Client: The target is an SMI1/KNR4 family protein from Streptomyces, with this sequence: MDYSDFETLLEQVRSTHPFWFEGFEGWRASEGEIADVEANFRVVLPAAYRRFMTTVGGGGFGFLDIFPLGPRQGSVEDFQSVNGEPWWDANFVAFSPVGTGDLWGFMVENGVCLDQVTFLDHETRDVVSENQEFLEFLVSKALQP

The starting minibinder is: MNLSNLSEPQKAIYFRLVRKEVERRLKAAGAGSLSEGEIEEIEREVQEEIYERVVEAWEKYAQ

The predicted pose of the binder on its target:
């Protein structure tokens, strides 16, 4: 789906279900923060994810929790601290906790994030594709109970 | 407080809000600055505060 269709749907869902966004922080990233993250982790983030983070931001987004790109007042975890752990897999960047210790993120190939969202099992380190790109994933997981 | 009055979607939002606020208060207090009893009191306070907020917000948006 393209970003304008996503924005239209998001406006409709926020209008009909404002409670789903109760307490949503909307911690937006600046263009500079995105550039710093991409340089620091040596990755190219998915275009839709970059646009979402600059226009909507992280936090309790419907039924998902989306890491802010860096530390924020009131945040516990953020993209940089989670993906910067010494034991972290360089071929995966996480953007959201599942709530079980597992993570949703993007696989990385040759420094470029794949567009499909991937589930990472924190115990086995097994990965499973969600078979959805980022915006479609948000619609299915954040904008529906 | 009576969580059985909340639907499953409402419980999901409630527990997310509780978890985030507890984590925020514990981080603000600093690692190791609170006893186990103080942590439990924060958890109870947050649970009650978030419950009241959820019910109030739900009533507001249900109109």
């Amino acid at each position: 789906m393209d970003y304008s269709d996503f924005e239209t749907l998001l406006e409709q869902v926020r209008s009909t279900h404002p409670f789903w966004f109760e307490g949503f922080e909307g911690w937006r990233a600046s263009e500079g923060e995105i550039a710093d993250v991409e340089a620091n982790f040596r990755v190219v983030l998915p275009a839709a994810y970059r646009r979402f983070m600059t226009t909507v931001g992280g936090g309790g987004f419907g039924f998902l929790d989306i890491f802010p790109l860096g530390p924020r007042q009131g945040s516990v975890e953020d993209f940089q601290s989670v993906n910067g752990e010494p034991w972290w897999d360089a071929n995966f960047v996480a953007f959201s906790p599942v709530g079980t210790g597992d993570l949703w993120g993007f696989m990385v190939e040759n420094g470029v994030c794949l567009d499909q969202v991937t589930f990472l099992d924190h115990e086995t380190r097994d990965v499973v594709s969600e078979n959805q790109e980022f915006l479609e994933f948000l619609v299915s997981k954040a904008l529906q109970p | 407080m009576n969580l059985s009055n909340l639907s499953e979607p409402q419980k999901a939002i409630y527990f997310r809000l509780v978890r985030k606020e507890v984590e925020r208060r514990l981080k603000a207090a600093g690692a190791g600055s609170l006893s186990e009893g103080e942590i439990e009191e924060i958890e109870r306070e947050v649970q009650e505060e978030i419950y009241e907020r959820v019910v109030e917000a739900w009533e507001k948006y249900a109109q």

Consultant: Nothing here is measured in a lab, so every structure and every effect on binding is a computed prediction.

Client: How is the thermodynamic favourability of binding affected by Ala57 to Glu, in the binder's second helix?

Consultant: The starting design has no reliable pose, so Ala57's contacts are unknown. Predicted favourability goes up sharply. Glu57 lies against the target's Phe19, perhaps because its longer side chain can reach the ring. This mutant becomes the parent sequence.

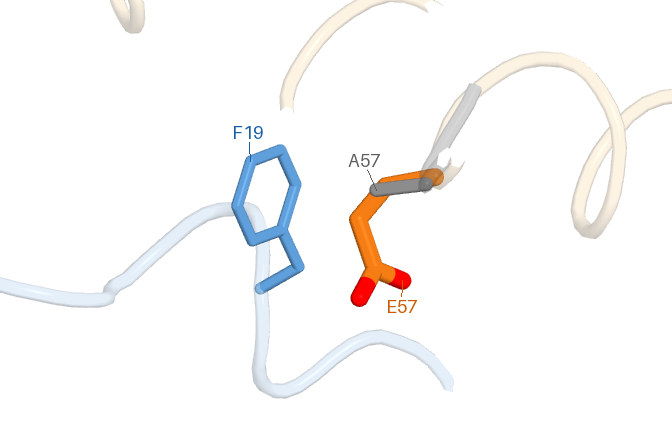
Ala57 to Glu beside target Phe19, with the old binder laid onto the new pose, the old side chain gray, the new one orange and target residues blue. Throughout, dashed lines are the polar contacts of just the one model drawn; some don't hold up in repeat predictions, and the text doesn't count them.

Client: If you tried Arg16 to Ser in the first helix, what would you anticipate?

Consultant: Arg16 hydrogen-bonds to the target backbone at Trp20, Glu22, Gly60 and Gly62. I would expect a large decline in binding. No dependable pose remains, probably because serine is too short to bridge backbone groups that this parent relies on. Arg16 stays.

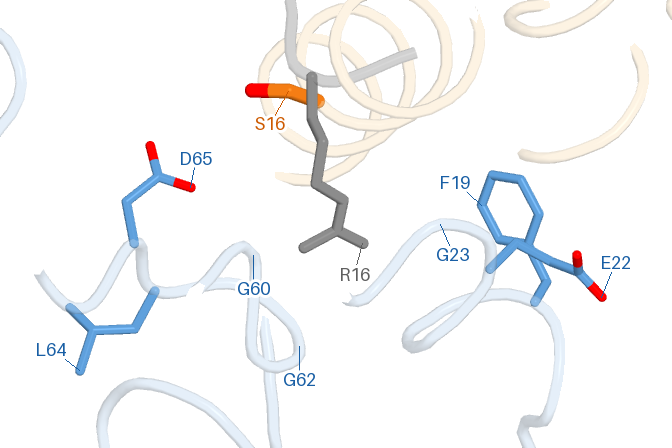
Arg16 to Ser near target Glu22, Gly60 and Gly62.

Client: How's binding affected by Arg19 to Ile with Glu57 to Asp?

Consultant: Arg19 only grazes target Val76, while Glu57 rests on target Phe19. The predicted effect is strongly negative. Ile19 has no lasting contact, Asp57 still meets Phe19, and binder Arg16 loses its bond to the target's Glu22 backbone. Either mutation could be responsible, and neither is kept.

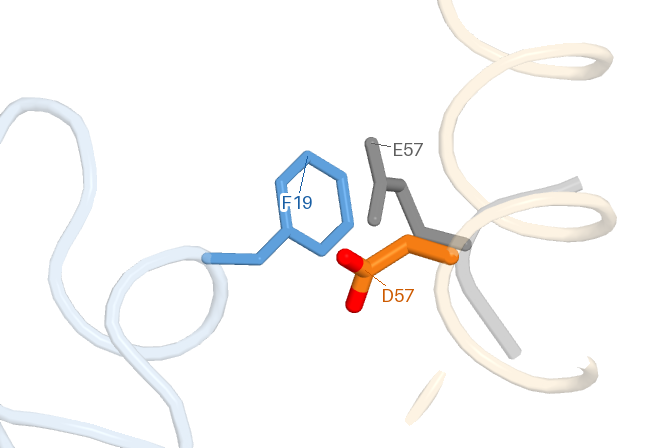
Glu57 to Asp beside target Phe19.

Client: Does Pro9 to Ser with Lys27 to Glu weaken or strengthen the association?

Consultant: Both are in the first helix, where Pro9 touches target Phe63 and Pro145, and Lys27 has no regular partner. The pair is predicted to strengthen it. Ser9 keeps the same neighbours and Glu27 stays free of the target, so the contacts don't explain the gain. Both enter the parent sequence.

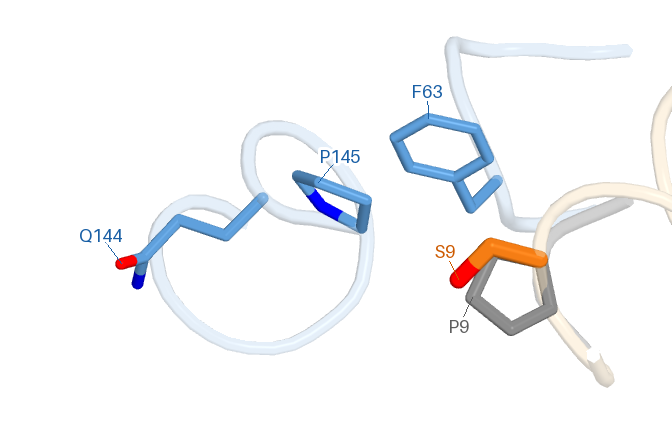
Pro9 to Ser near target Phe63 and Pro145.

Client: Is binding gained or reduced with Arg16 to Met and Tyr61 to Ile?

Consultant: Arg16 makes its backbone bonds, and Tyr61, in the second helix, lies against target His17, Trp20 and Pro145. Predicted binding is greatly reduced, with no trustworthy pose. Methionine's side chain cannot donate hydrogen bonds, which may matter, though Ile61 could contribute too. The parent sequence stands.

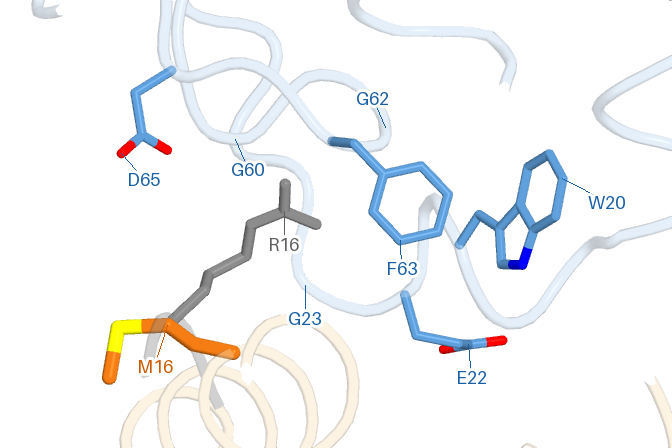
Arg16 to Met among target Trp20, Glu22, Gly60 and Gly62.

Client: How does Arg16 to Ser affect the favourability of binding now that Ser9 and Glu27 are present?

Consultant: Arg16 still ties into the same target backbone groups. Computed favourability goes down steeply, and the binder cannot be placed with confidence. Ser9 and Glu27 apparently don't compensate for those bonds, so the mutation is dropped.

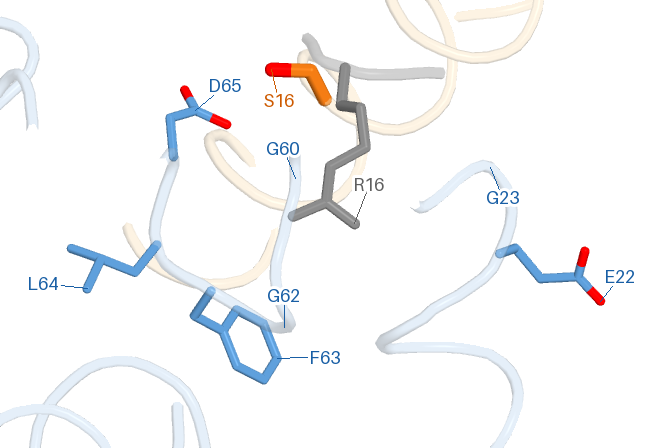
Arg16 to Ser near target Glu22, Gly23, Gly60 and Gly62.

Client: What would you anticipate from Glu57 to Asp alone?

Consultant: Glu57 leans on target Phe19, and I would expect a large decline in binding. Asp57 still touches that ring, but binder Trp58 trades target Phe19 for Pro145, and binder Ala12 leaves target Phe63. The charge is unchanged, so the shorter side chain seems to disturb the wider packing. Glu57 stays.

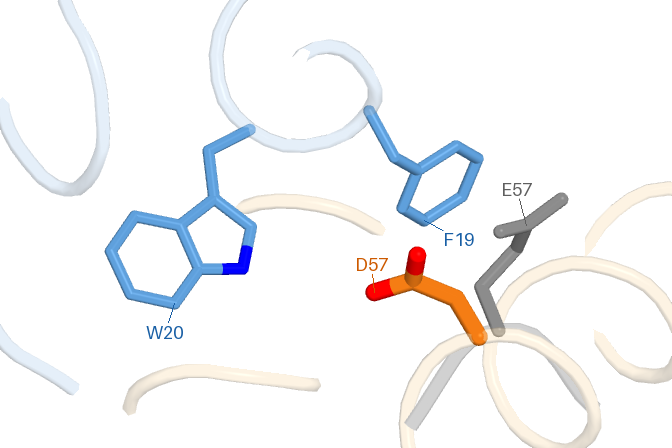
Glu57 to Asp beside target Phe19 and Trp20.

Client: How's binding affected by Tyr61 to Glu?

Consultant: Tyr61 contacts target His17, Trp20 and Pro145. Binding is affected positively in the prediction. Glu61 hydrogen-bonds to His17, and binder Arg53 now packs against target Glu22. A polar partner may suit this spot better than a bulky ring. Glu61 joins the parent sequence.

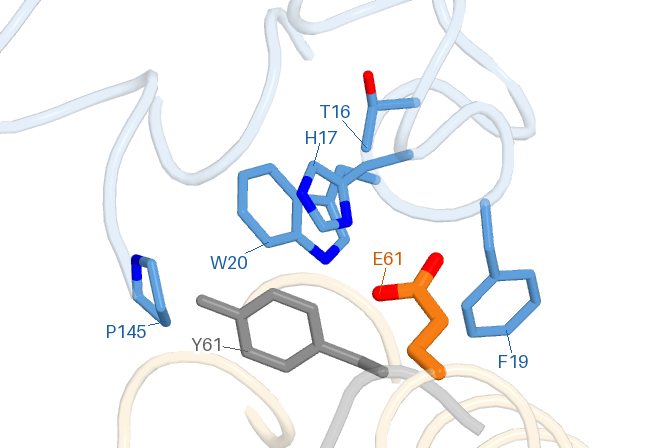
Tyr61 to Glu near target His17, Trp20 and Pro145.

Client: Does combining Ser9 to Pro, Glu23 to Phe, Val55 to Ile and Glu61 to Tyr weaken or strengthen the association?

Consultant: Ser9 touches target Phe63 and Pro145, Glu23 brushes target Gly74, Val55 has no stable contact, and Glu61 bonds to target His17. The modelled association weakens greatly. Pro9 keeps serine's neighbours, Phe23 settles on Gly74, Ile55 stays uninvolved, and Tyr61 meets target His17 and Pro18. Binder Arg19 gains a salt bridge to target Asp65, and binder Glu27 a hydrogen bond to target Gln73, so added contacts are no guarantee. Losing the His17 bond may contribute, but no mutation is isolated here. None is kept.

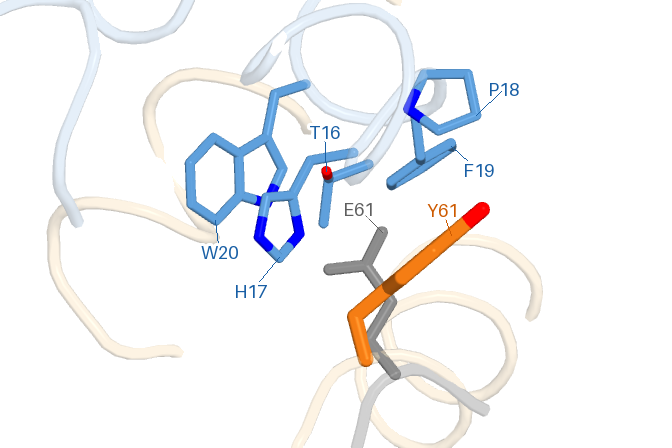
Glu61 to Tyr near target His17 and Pro18.

Client: Is binding gained or reduced with Arg16 to Ser and Leu26 to Lys?

Consultant: Arg16 makes its backbone bonds and lies against target Gly23 and Gly60, while Leu26, further along that helix, has no steady partner. Predicted binding is much reduced, and no clear pose emerges. That resembles Ser16 alone, suggesting Lys26 offers no rescue. Both are discarded.

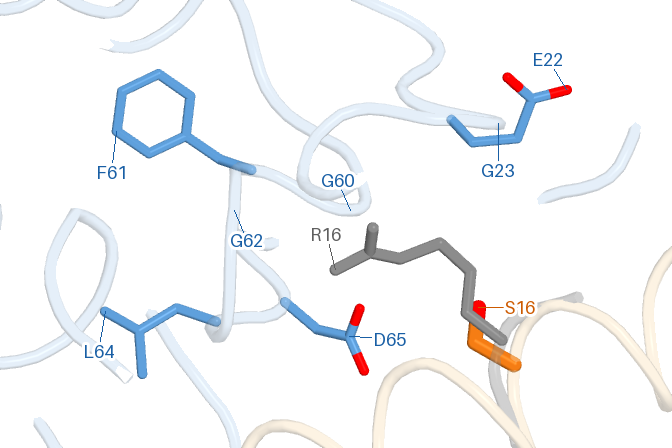
Arg16 to Ser, with the mutant laid onto the earlier pose, near target Gly23, Gly60 and Gly62.

Client: How is favourability affected by Arg16 to Ser alone, with Glu61 in place?

Consultant: Arg16 has those same contacts with the target's glycine-rich loops. Predicted favourability falls a long way, again without a reliable pose. This parent also seems to need the arginine's bonds, and it stays unchanged.

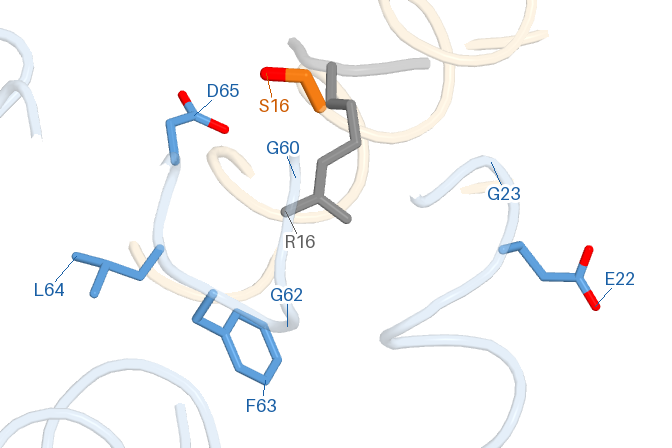
Arg16 to Ser among target Glu22, Gly23, Gly60 and Gly62.

Client: What would you anticipate from Ile13 to Lys, Arg19 to Tyr, Arg53 to Leu and Glu57 to Asp together?

Consultant: Ile13 nestles against target Phe19, Trp20 and Phe63, and Arg19 has no lasting contact. Arg53 and Glu57 both touch Phe19, and Arg53 also forms a salt bridge with target Glu22. I would expect a severe decline in binding. No pose is dependable. A charge among aromatic rings, a lost salt bridge and the already unfavourable Asp57 are all plausible causes. The parent sequence holds.

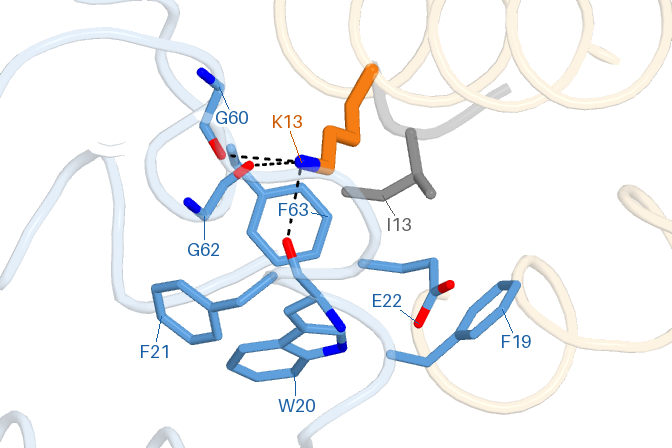
Ile13 to Lys beside target Phe19, Trp20 and Phe63.

Client: How's binding affected by Arg16 to Ala with Lys20 to Phe?

Consultant: Arg16 holds the target backbone, while Lys20, one turn away, touches target Gly23 and pairs with target Glu25. The computed effect is very negative, leaving the pose uncertain. Neither new side chain can make those polar interactions, which probably explains it. Neither is carried forward.

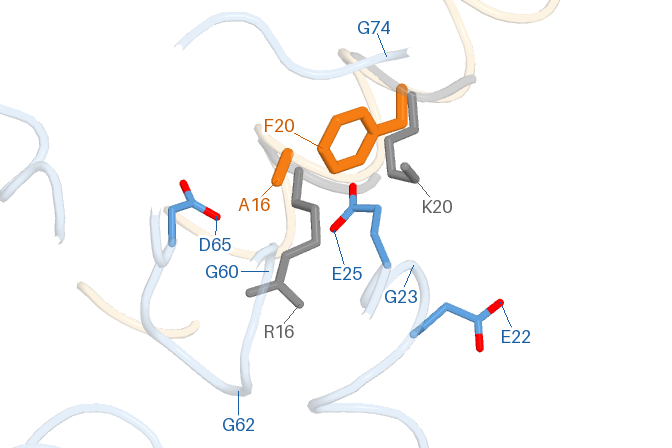
Arg16 to Ala and Lys20 to Phe, with the mutant laid onto the earlier pose, near target Gly23, Glu25 and Gly60.

Client: Does the mutant with Ser9 to Pro, Arg16 to Ser, Val55 to Thr and Trp58 to Phe weaken or strengthen the association?

Consultant: Ser9 touches target Phe63 and Pro145, Arg16 makes its backbone bonds, Val55 has no steady partner, and Trp58 rests on target Phe19, Trp20 and Phe63. This mutant is predicted to strengthen it. Pro9 and Phe58 keep their predecessors' neighbours, Thr55 stays uninvolved, and Ser16 touches target Gly23. Binder Leu17 also reaches Gly23, and binder Arg19 gains salt bridges to target Glu25 and Asp65. Meanwhile binder Lys20 loses its bridge to Glu25, and binder Arg53 its packing against target Glu22.

Perhaps the smaller side chains at 16 and 58 let the helices settle differently, with Arg19 taking over as the polar anchor. No single mutation can be credited, and all four enter the parent sequence.

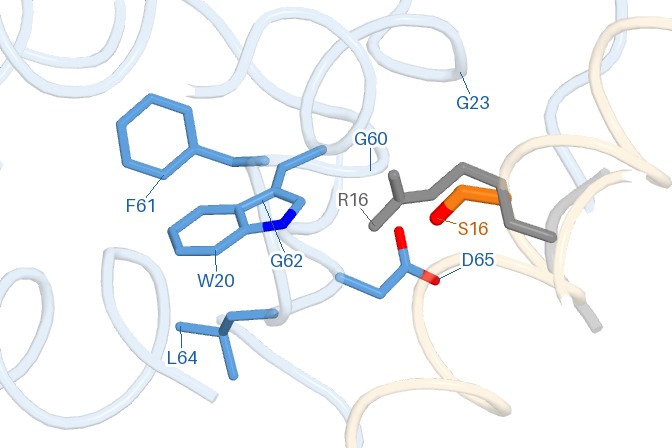
Arg16 to Ser near target Trp20, Gly23 and Asp65.

Client: Is binding gained or reduced with Glu27 to Asp?

Consultant: Glu27 only skims target Gln73. Predicted binding is essentially unchanged. Asp27 hydrogen-bonds to Gln73, but a bond at the rim may do little more than replace one with water. Glu27 stays.

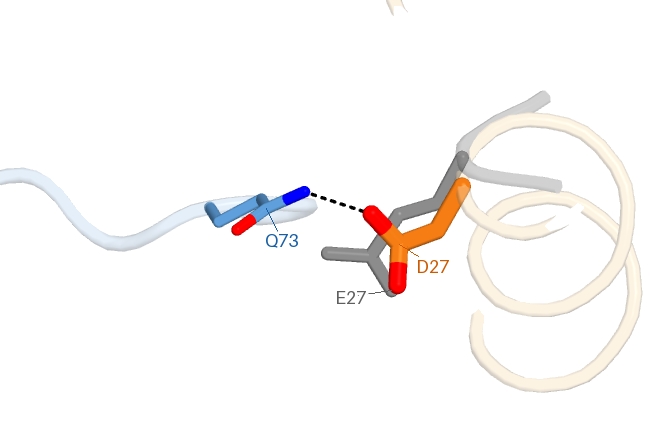
Glu27 to Asp beside target Gln73.

Client: How is the favourability of binding affected by Pro9 to Val with Glu23 to Arg?

Consultant: Pro9 sits on target Phe63 and Pro145, while Glu23 hydrogen-bonds to target Gln73 and lies against it and Gly74. Computed favourability goes down sharply, with no convincing pose. Charge reversal could disrupt that loop contact, or valine could fit poorly, but the two can't be separated. Neither is kept.

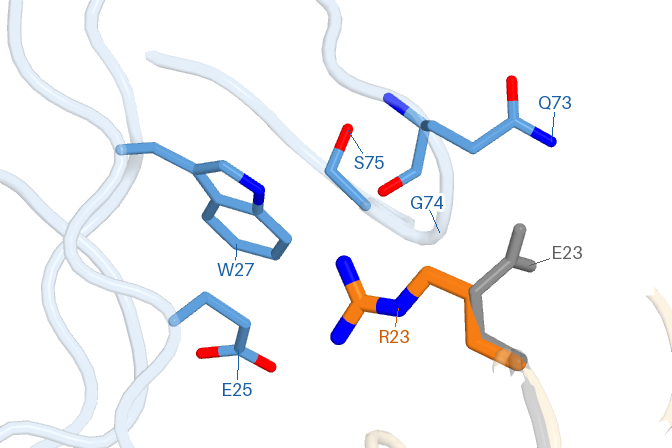
Glu23 to Arg, with the mutant laid onto the earlier pose, near target Gln73 and Gly74.

Client: Which design is best overall?

Consultant: The best is the current parent sequence: MNLSNLSEPQKAIYFSLVRKEVERRLEAAGAGSLSEGEIEEIEREVQEEIYERVTEEFEKEAQ

Relative to the start, it carries Arg16 to Ser, Lys27 to Glu, Val55 to Thr, Ala57 to Glu, Trp58 to Phe and Tyr61 to Glu. It is predicted to bind far better, with a confidently modelled interface.

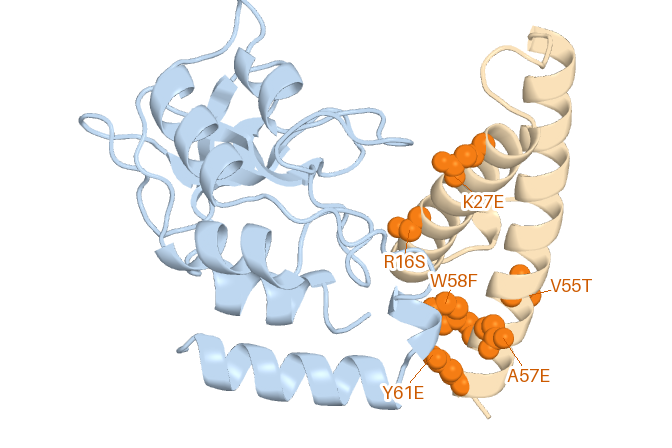
The whole final complex, with the target pale blue, the binder pale orange and side chains that differ from the start as orange spheres.

Client: What does this target want from a binder?

Consultant: The predictions favour nonpolar cover for the target's aromatic patch of Phe19, Trp20 and Phe63. Binder Ile13 and Phe58 touch all three, supported by Pro9, Ala12, Leu17 and Val54. Glutamate is favoured at binder position 57, against Phe19, and at 61, where it hydrogen-bonds to target His17 or, in the final design, Trp20.

Around that patch, they favour basic side chains facing the target's acids: binder Arg19 with Glu25 and Asp65, and binder Arg53 with Glu22. Binder Lys20 bonds to the target backbone at Glu22 and Phe24, and binder Glu23 to target Gln73.

They argue against aspartate at binder position 57 and, less certainly because other mutations came along, against a charge at 13, phenylalanine at 20, or phenylalanine or arginine at 23. Position 16 depends on context: replacing its arginine is costly in every mutant but one, where serine arrives with other mutations and new salt bridges form nearby.